A tyrosine on a short helix near the target's N-terminus lay at the heart of the binding site, surrounded by the antibody's CDR-L1 loop. The target was a bacterial DUF433 domain-containing protein, and the binder an antibody Fv. All structures and binding effects described here were computed, not measured.

Target: MPKALKNYISYNPSILSGNATVSGTRIPVDRVFSLVKQGYSTSSLEEEFPHVEPKKIQNLIAYLMRAGLDAYETSRKIQVTS

Starting design: VH: EVKLEESGGGLVQPGGSMKLSCVASGFTVNEYYMNWVRQSPEKGLEWVAEIYLWGGKVGTHYAESVKGRFTISRDDSKSSVYLQMNNLRPEDTGIYYCTREGEGTPAYWGQGTLVTVSA VL: DIVLTQSPASLAVSLGQRATISCRASESVKLFFDSFMNWFQQKPGQPPKLLIYSADNLESGVPARFSGSGSGTDFSLNIHPMEEDDIAMYFCQQSLEYPVTFGGGTKLEIK

Here is the predicted structure of the unmutated complex.
């Protein structure tokens, strides 16, 4: 995992008992992921979290896409190589 | 006010050991990524080690040149970060800075403590 | 490891003119919409001081005559207009991947 990926999610003991938040905010990562699963677009997420810079929402969505692509690539690689 | 104060540097012979301390004030140490960075005329600025909290667990990373010889640690009750340096070499000579990194940005540096490894 | 190559190693600039310092990374330091390249100033007897973060963001309290540009592998620090207070060493630093690496530095002087 690149060092820089840690910049998008925070585990701060003083915030939500140390649960994962969007870095620099008190927003639970799980809440954002739940809204994405319900079909929220990036713009709808920005409207839901109007106090958060749009760039932070965009970077979190890119993080999710990277994680999903990595999972897909691992699954495909296992099928091909084993 | 954020403040970092390093101590523990000095003269040591090759093969010796030394423990550096960094006392932090104005923030909670376990909320940030803490680093040691050293500087020498020969090698310039060189990152040494990092300690952080990720998912409730302590994580560390080391430069390859110090791996197995140096140990970074933290004492949250004393607002302190430490660097235990063993089997020191002349190449480890330099000014050692403690830094606080937030969101990939090491904006806060201490004044540094000089470590000299010489016969 | 990502190697950062600064140029020039030494630069002399007349007061009021533009100073440009370059930093080239051996691999891209971009992740998503961010480039993880920082710029530091260091004066004798002092620790490095952050000037620019994420390629082009000015750190709070840093004069507007400092600016950064670039993305991916090629980055520049600009100082315009050059002032006496800007005589220092300048370093680039990437924080994309471990190990964190620094450029070799550029000495900036008044011509």
């Amino acid at each position: 995992m690149p060092k820089a990926l840690k910049n998008y999610i925070s585990y701060n003991p003083s915030i939500l008992s140390g649960n994962a938040t969007v870095s620099g905010t008190r927003i639970p990562v799980d809440r954002v992921f739940s809204l994405v699963k319900q079909g929220y677009s990036t713009s709808s997420l920005e409207e839901e979290f109007p106090h958060v810079e749009p760039k932070k929402i965009q970077n979190l969505i890119a993080y999710l896409m990277r994680a999903g692509l990595d999972a897909y690539e691992t699954s495909r690689k296992i099928q091909v190589t084993s | 006010e954020v403040k970092l104060e390093e101590s523990g540097g000095g003269l040591v012979q090759p093969g010796g050991s030394m423990k550096l301390s960094c006392v932090a004030s104005g923030f909670t140490v376990n909320e940030y990524y803490m680093n040691w960075v050293r500087q020498s005329p020969e090698k310039g600025l060189e990152w040494v080690a990092e300690i952080y909290l990720w998912g409730g667990k302590v994580g560390t990373h080391y430069a390859e040149s110090v791996k197995g010889r140096f140990t970074i640690s933290r004492d949250d009750s004393k607002s302190s970060v430490y660097l235990q340096m063993n089997n020191l070499r002349p190449e480890d000579t330099g000014i050692y800075y403690c830094t606080r990194e937030g969101e990939g940005t090491p904006a806060y540096w201490g004044q540094g403590t000089l470590v000299t490894v010489s016969a | 490891d990502i190697v950062l190559t600064q140029s020039p190693a030494s630069l002399a600039v007349s007061l009021g003119q533009r100073a440009t310092i370059s930093c080239r990374a051996s691999e891209s330091v971009k992740l998503f919409f961010d480039s993880f390249m920082n710029w530091f100033q260091q004066k004798p007897g002092q620790p490095p001081k952050l000037l620019i973060y994420s390629a082009d963001n000015l750190e709070s309290g840093v004069p507007a005559r400092f600016s950064g540009s670039g993305s991916g592998t090629d980055f520049s620090l600009n100082i315009h207009p050059m002032e006496e207070d800007d005589i220092a060493m300048y370093f680039c630093q990437q924080s994309l991947e471990y190990p964190v690496t620094f450029g070799g530095g550029t000495k900036l002087e008044i011509k």

Residues were numbered sequentially along each chain, not by an antibody scheme. The light chain covered that tyrosine, target Tyr8, and a second helix bearing Lys55 to Arg66. The heavy chain met target Lys6 and the loop from Ile9 to Ser14, and both chains engaged target Lys3. Each step was compared with the parent, the best design up to that point.

## Step 1: heavy-chain Tyr52Phe

Heavy-chain Tyr52Phe weakened the modelled interaction. The CDR-H2 ring still lay against target Lys6 but, lacking its hydroxyl, no longer hydrogen-bonded to it. Light-chain Leu31 also lost contact with target Tyr8, so the cost may not have been purely local.

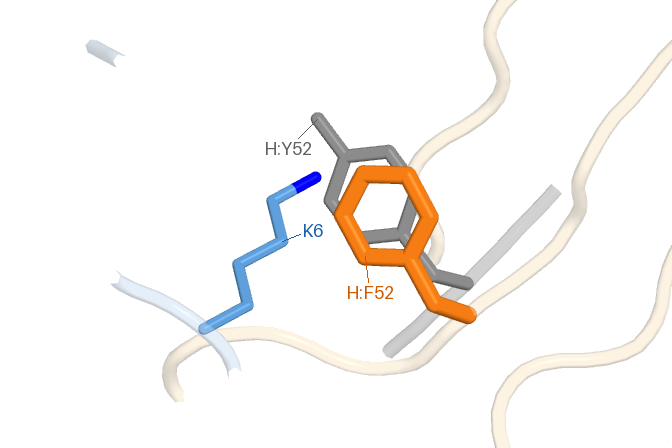
Heavy-chain Tyr52Phe beside target Lys6, with the old side chain gray, the new one orange and target residues blue. Each close-up shows one of several predicted models, with close polar atoms joined by dashes; the text follows the consensus of the predictions, so the two can differ.

## Step 2: heavy-chain Tyr33Phe

Heavy-chain Tyr33Phe ranked higher and became the parent. Either ring at this CDR-H1 position packed against target Lys6, and the hydroxyl had no evident target partner. Its removal may have let the interface settle: heavy-chain Trp54 gained hydrogen bonds to the backbone of target Lys6 and Ile9, and light-chain Phe33 gained packing against target Asn59.

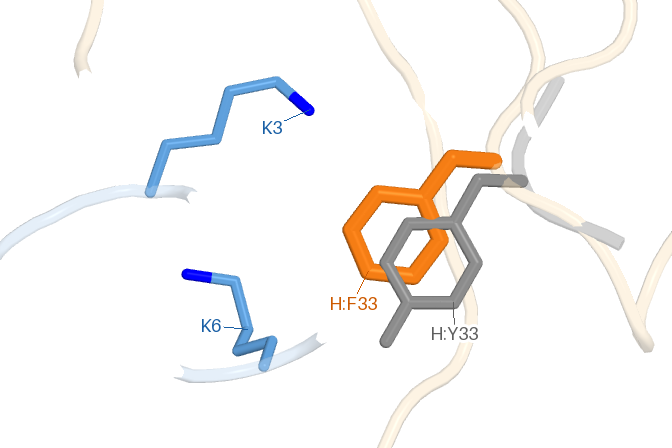
Heavy-chain Tyr33Phe with target Lys3 and Lys6.

## Step 3: heavy-chain Gly55Arg

With heavy-chain Gly55Arg, the design ranked far lower. The CDR-H2 glycine had only grazed target Tyr11, and the variant could not be placed reliably. That slight contact did not explain the loss; the loop may have needed glycine's flexibility or small size.

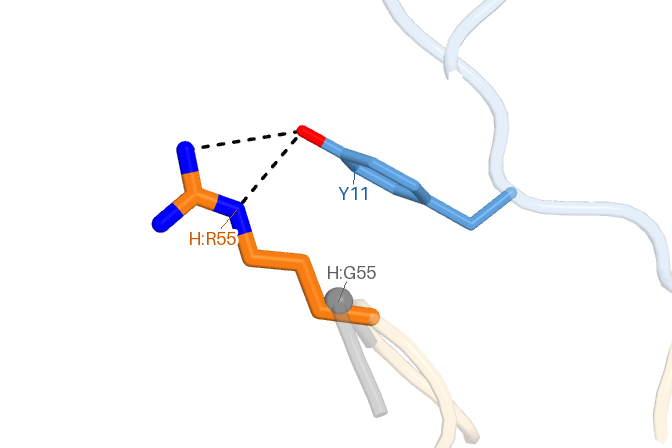
Heavy-chain Gly55Arg near target Tyr11.

## Step 4: heavy-chain Trp54Phe and light-chain Phe33Asn

Together, heavy-chain Trp54Phe and light-chain Phe33Asn made the modelled interaction much weaker, leaving no dependable pose. The tryptophan had packed against target Lys6 and Tyr11 and bonded to the target backbone, which a phenylalanine side chain cannot do. Light-chain Phe33 had rested on target Lys55, Gln58 and Asn59. Either substitution, or both, could have been responsible.

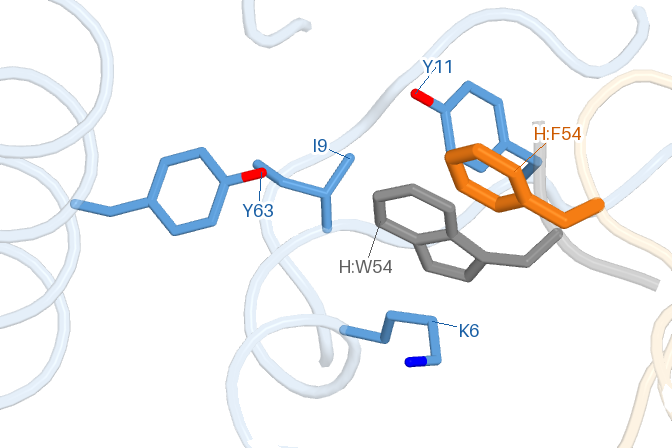
Heavy-chain Trp54Phe laid onto the parent's pose, with target Lys6, Ile9, Tyr11 and Tyr63.

## Step 5: heavy-chain Glu101Val

Heavy-chain Glu101Val ranked far below the parent, and its placement was uncertain. The CDR-H3 glutamate had formed a salt bridge with target Lys3. Valine, short and uncharged, probably left the lysine's charge poorly compensated.

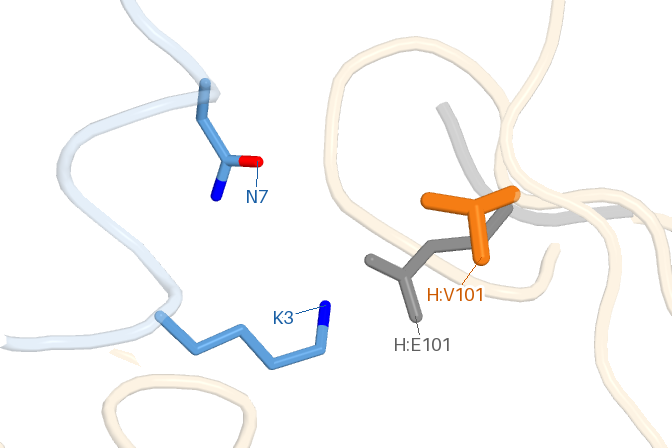
Heavy-chain Glu101Val laid onto the parent's pose, with target Lys3 and Asn7.

## Step 6: heavy-chain Glu31Thr

Heavy-chain Glu31Thr left the ranking essentially unchanged and was not kept. Threonine still touched target Asn12 but lost the glutamate's hydrogen bond to it and its packing against target Pro13. These CDR-H1 contacts apparently contributed little.

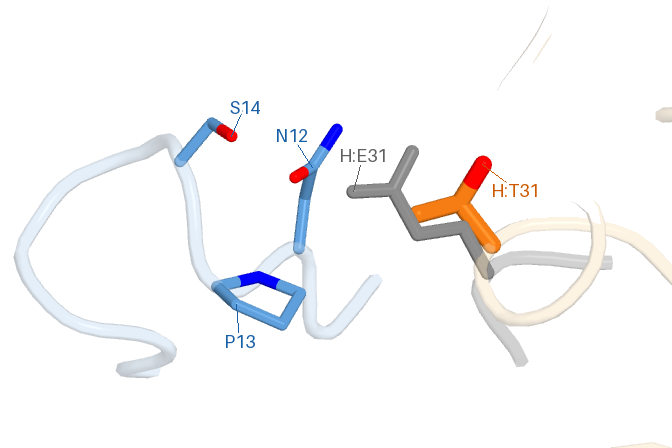
Heavy-chain Glu31Thr with target Asn12, Pro13 and Ser14.

## Step 7: heavy-chain Trp54Ile

The modelled interaction became much weaker with heavy-chain Trp54Ile, and no credible pose emerged. Isoleucine offered neither a flat ring for target Lys6 and Tyr11 nor a side-chain donor for the backbone of target Lys6 and Ile9. Hydrophobicity alone seemed insufficient.

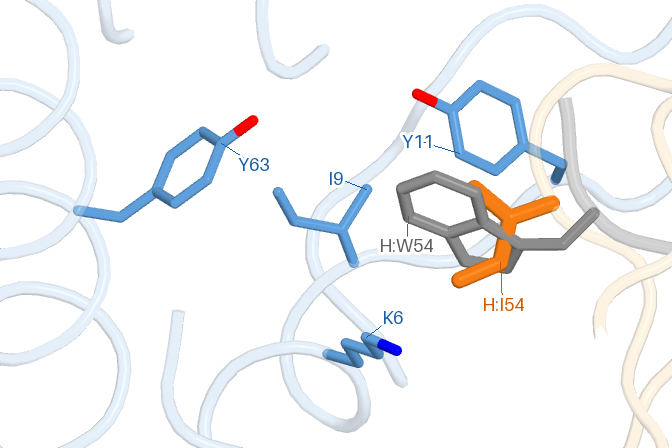
Heavy-chain Trp54Ile with target Lys6, Ile9, Tyr11 and Tyr63.

## Step 8: light-chain Asp34Gly

Light-chain Asp34Gly ranked far lower and yielded no reliable complex. The CDR-L1 aspartate had hydrogen-bonded to target Tyr8 and Asn59 and formed a salt bridge with target Lys55. Glycine removed the carboxylate that bridged these helices, and may also have loosened the loop.

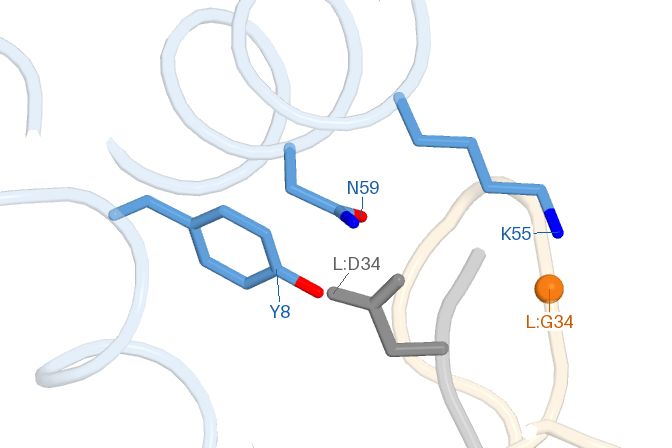
Light-chain Asp34Gly with target Tyr8, Lys55 and Asn59.

## Step 9: heavy-chain Trp54Tyr

Heavy-chain Trp54Tyr strengthened the modelled interaction and was carried forward. Tyrosine kept the hydrogen bonds to the backbone of target Lys6 and Ile9 and the packing against Lys6 and Tyr11, while adding packing against Ile9. The position appeared to suit an aromatic ring bearing a hydrogen-bond donor, which tryptophan and tyrosine supplied and the other residues tried did not.

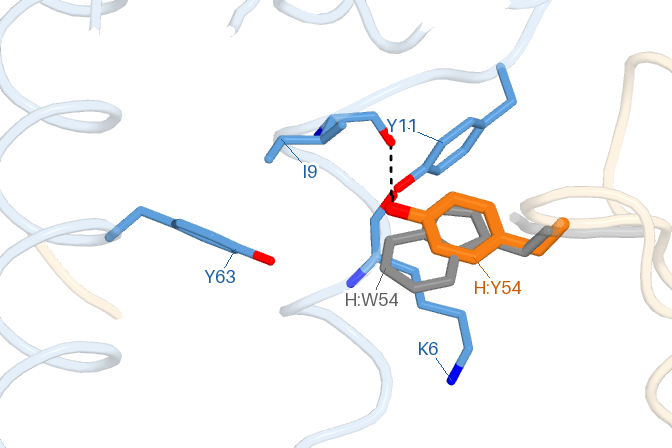
Heavy-chain Trp54Tyr with target Lys6, Ile9, Tyr11 and Tyr63.

## Step 10: light-chain Leu96Met

Light-chain Leu96Met ranked about level with the parent, which was retained. Both residues at this CDR-L3 position bonded backbone to backbone with target Lys3 and Ala4, a contact that depends little on the side chain. Methionine's added packing against target Pro2 brought no clear benefit.

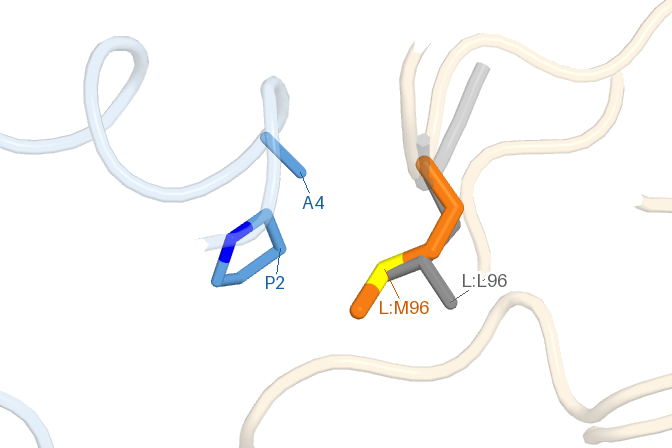
Light-chain Leu96Met with target Pro2 and Ala4.

## Step 11: light-chain Phe32Trp

After light-chain Phe32Trp, the design ranked far lower and could not be positioned with confidence. The CDR-L1 phenylalanine had nestled among target Leu5, Tyr8, Ala62, Tyr63 and Arg66. The larger indole was probably too bulky for this pocket between the helices.

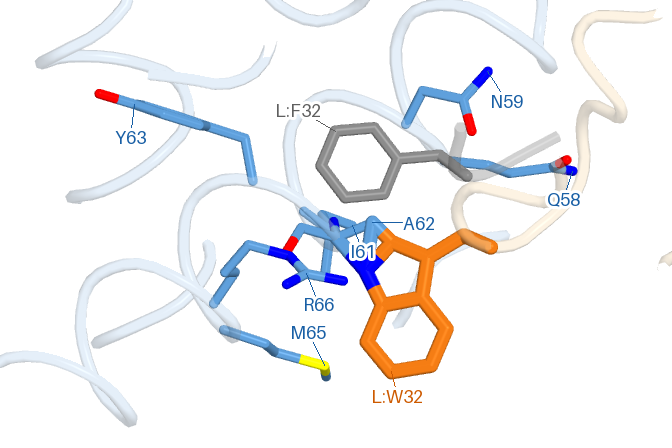
Light-chain Phe32Trp with target Gln58, Asn59, Ile61, Ala62, Tyr63, Met65 and Arg66.

## Step 12: light-chain Asp34Tyr

Light-chain Asp34Tyr greatly weakened the modelled interaction, leaving the pose unresolved. Tyrosine can hydrogen-bond, but it lacked the charge to pair with target Lys55 and was much larger than the aspartate beside target Tyr8 and Asn59. Together with the glycine result, this suggested a need for a compact acidic group.

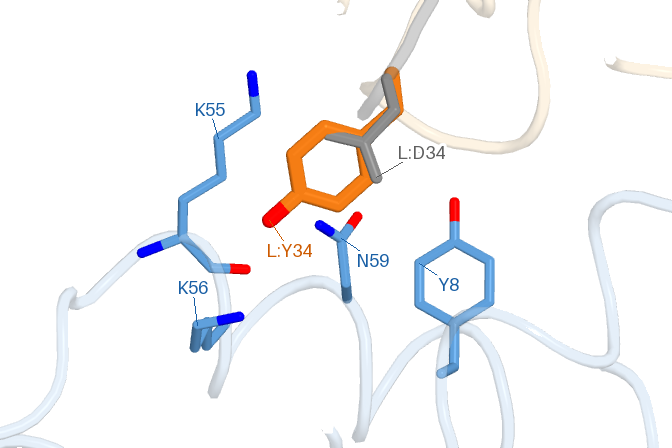
Light-chain Asp34Tyr laid onto the parent's pose, with target Tyr8, Lys55, Lys56 and Asn59.

## Step 13: light-chain Phe36His and Ser95Thr

The pair of light-chain Phe36His and Ser95Thr ranked higher and became the parent. In CDR-L1, histidine kept the packing against target Ala4 and Tyr8, gave up that against Asn7 and added a hydrogen bond to Tyr8. In CDR-L3, threonine, like serine, only brushed target Lys3 and Ala4. The new bond was a plausible explanation, but neither substitution was tested alone.

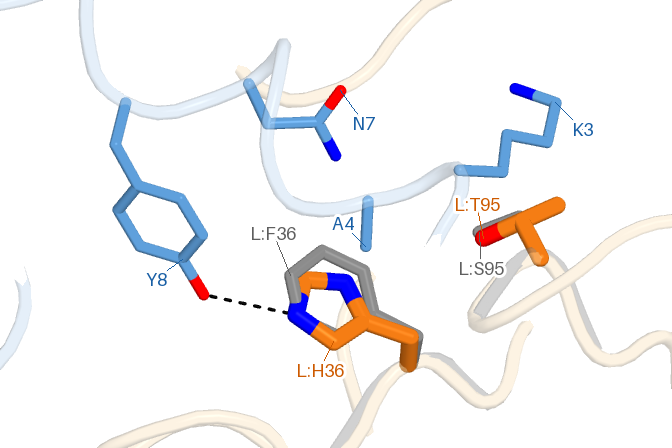
Light-chain Phe36His and Ser95Thr with target Lys3, Ala4, Asn7 and Tyr8.

## Step 14: light-chain Tyr98Asp

Light-chain Tyr98Asp fell far below the parent in rank and gave no trustworthy pose. The CDR-L3 tyrosine had packed against target Lys3 and hydrogen-bonded to target Lys6. Despite these nearby positive charges, a short acidic side chain apparently could not replace the ring.

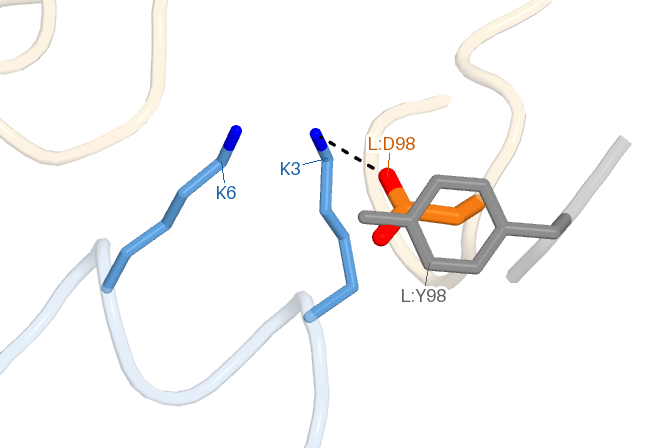
Light-chain Tyr98Asp with target Lys3 and Lys6.

## Step 15: light-chain Tyr98Phe

The modelled interaction was about as strong with light-chain Tyr98Phe, and the parent stayed. Phenylalanine preserved the packing against target Lys3 but lost the hydrogen bond to target Lys6, suggesting that the hydroxyl was dispensable.

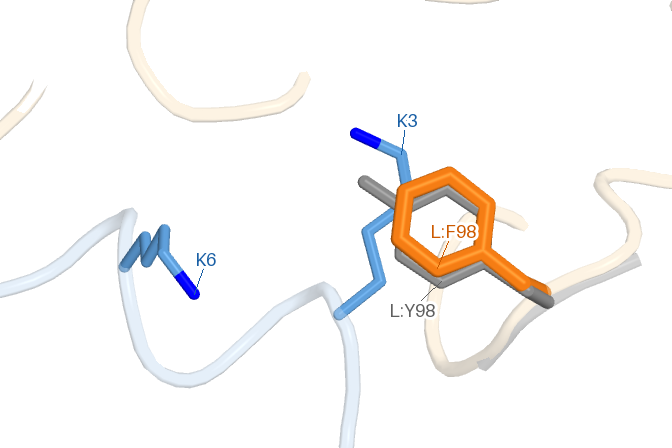
Light-chain Tyr98Phe with target Lys3 and Lys6.

## Step 16: light-chain Tyr98Ser

Light-chain Tyr98Ser made the modelled interaction much weaker. Serine scarcely reached target Lys3 and made no bond to target Lys6, while heavy-chain Tyr54 lost its packing against target Ile9. Across the substitutions at light-chain position 98, the common requirement seemed to be a ring lying along the lysine's aliphatic stem.

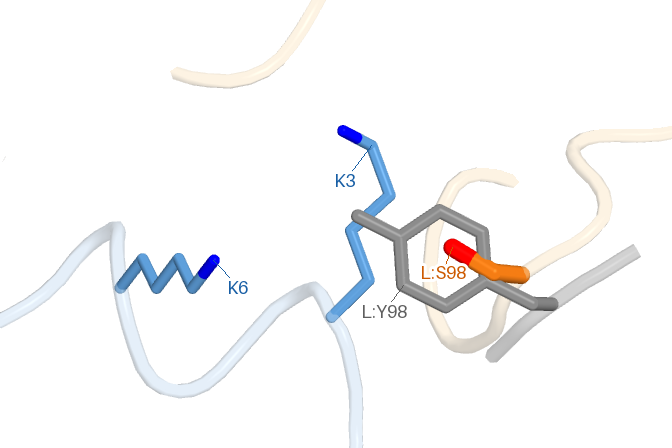
Light-chain Tyr98Ser with target Lys3 and Lys6.

## Step 17: light-chain Phe32Tyr

With light-chain Phe32Tyr, the design ranked lower. Tyrosine kept most of the pocket contacts but lost the parent's packing against target Asn59, and light-chain His36 no longer packed against target Tyr8. Even an added hydroxyl seemed to disturb the fit, though less than tryptophan had.

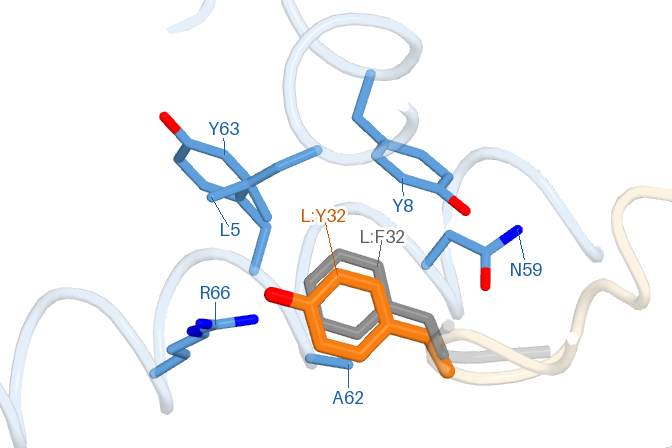
Light-chain Phe32Tyr with target Leu5, Tyr8, Asn59, Ala62, Tyr63 and Arg66.

## The final design and the target's preferences

The best design came from step 13 and carried heavy-chain Tyr33Phe and Trp54Tyr with light-chain Phe36His and Ser95Thr. It ranked far higher than the starting design, and its interface was predicted with confidence.

Final design: VH: EVKLEESGGGLVQPGGSMKLSCVASGFTVNEYFMNWVRQSPEKGLEWVAEIYLYGGKVGTHYAESVKGRFTISRDDSKSSVYLQMNNLRPEDTGIYYCTREGEGTPAYWGQGTLVTVSA VL: DIVLTQSPASLAVSLGQRATISCRASESVKLFFDSHMNWFQQKPGQPPKLLIYSADNLESGVPARFSGSGSGTDFSLNIHPMEEDDIAMYFCQQTLEYPVTFGGGTKLEIK

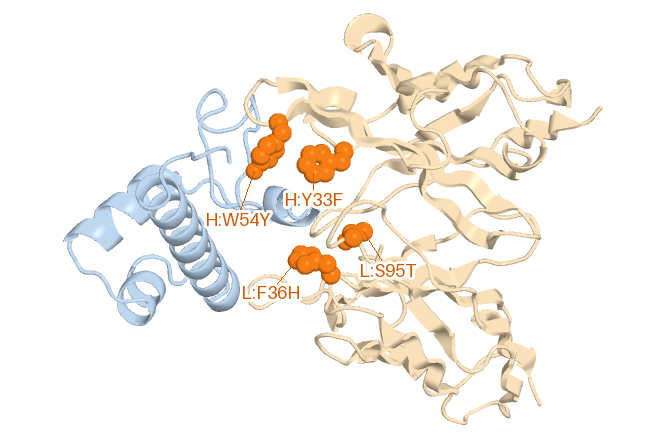
The final complex, with the target pale blue, the binder pale orange and side chains differing from the start shown as orange spheres.

Around target Tyr8, the predictions favored phenylalanine in the pocket at light-chain position 32, aspartate at 34 to reach target Lys55 and Asn59, and, less certainly, histidine at 36. At target Lys3, they favored an acid at heavy-chain position 101 and an aromatic ring at light-chain position 98. Around target Lys6, the preferred heavy-chain residues were phenylalanine at 33, tyrosine at 52 and, at 54, a ring able to bond to the target backbone, with tyrosine ahead of tryptophan.

Heavy-chain position 31 and light-chain position 96 tolerated the substitutions tried. The predictions argued against enlarging light-chain Phe32, replacing heavy-chain Gly55 with arginine, removing the charge of light-chain Asp34 or heavy-chain Glu101, and giving up the ring at heavy-chain position 54 or light-chain position 98.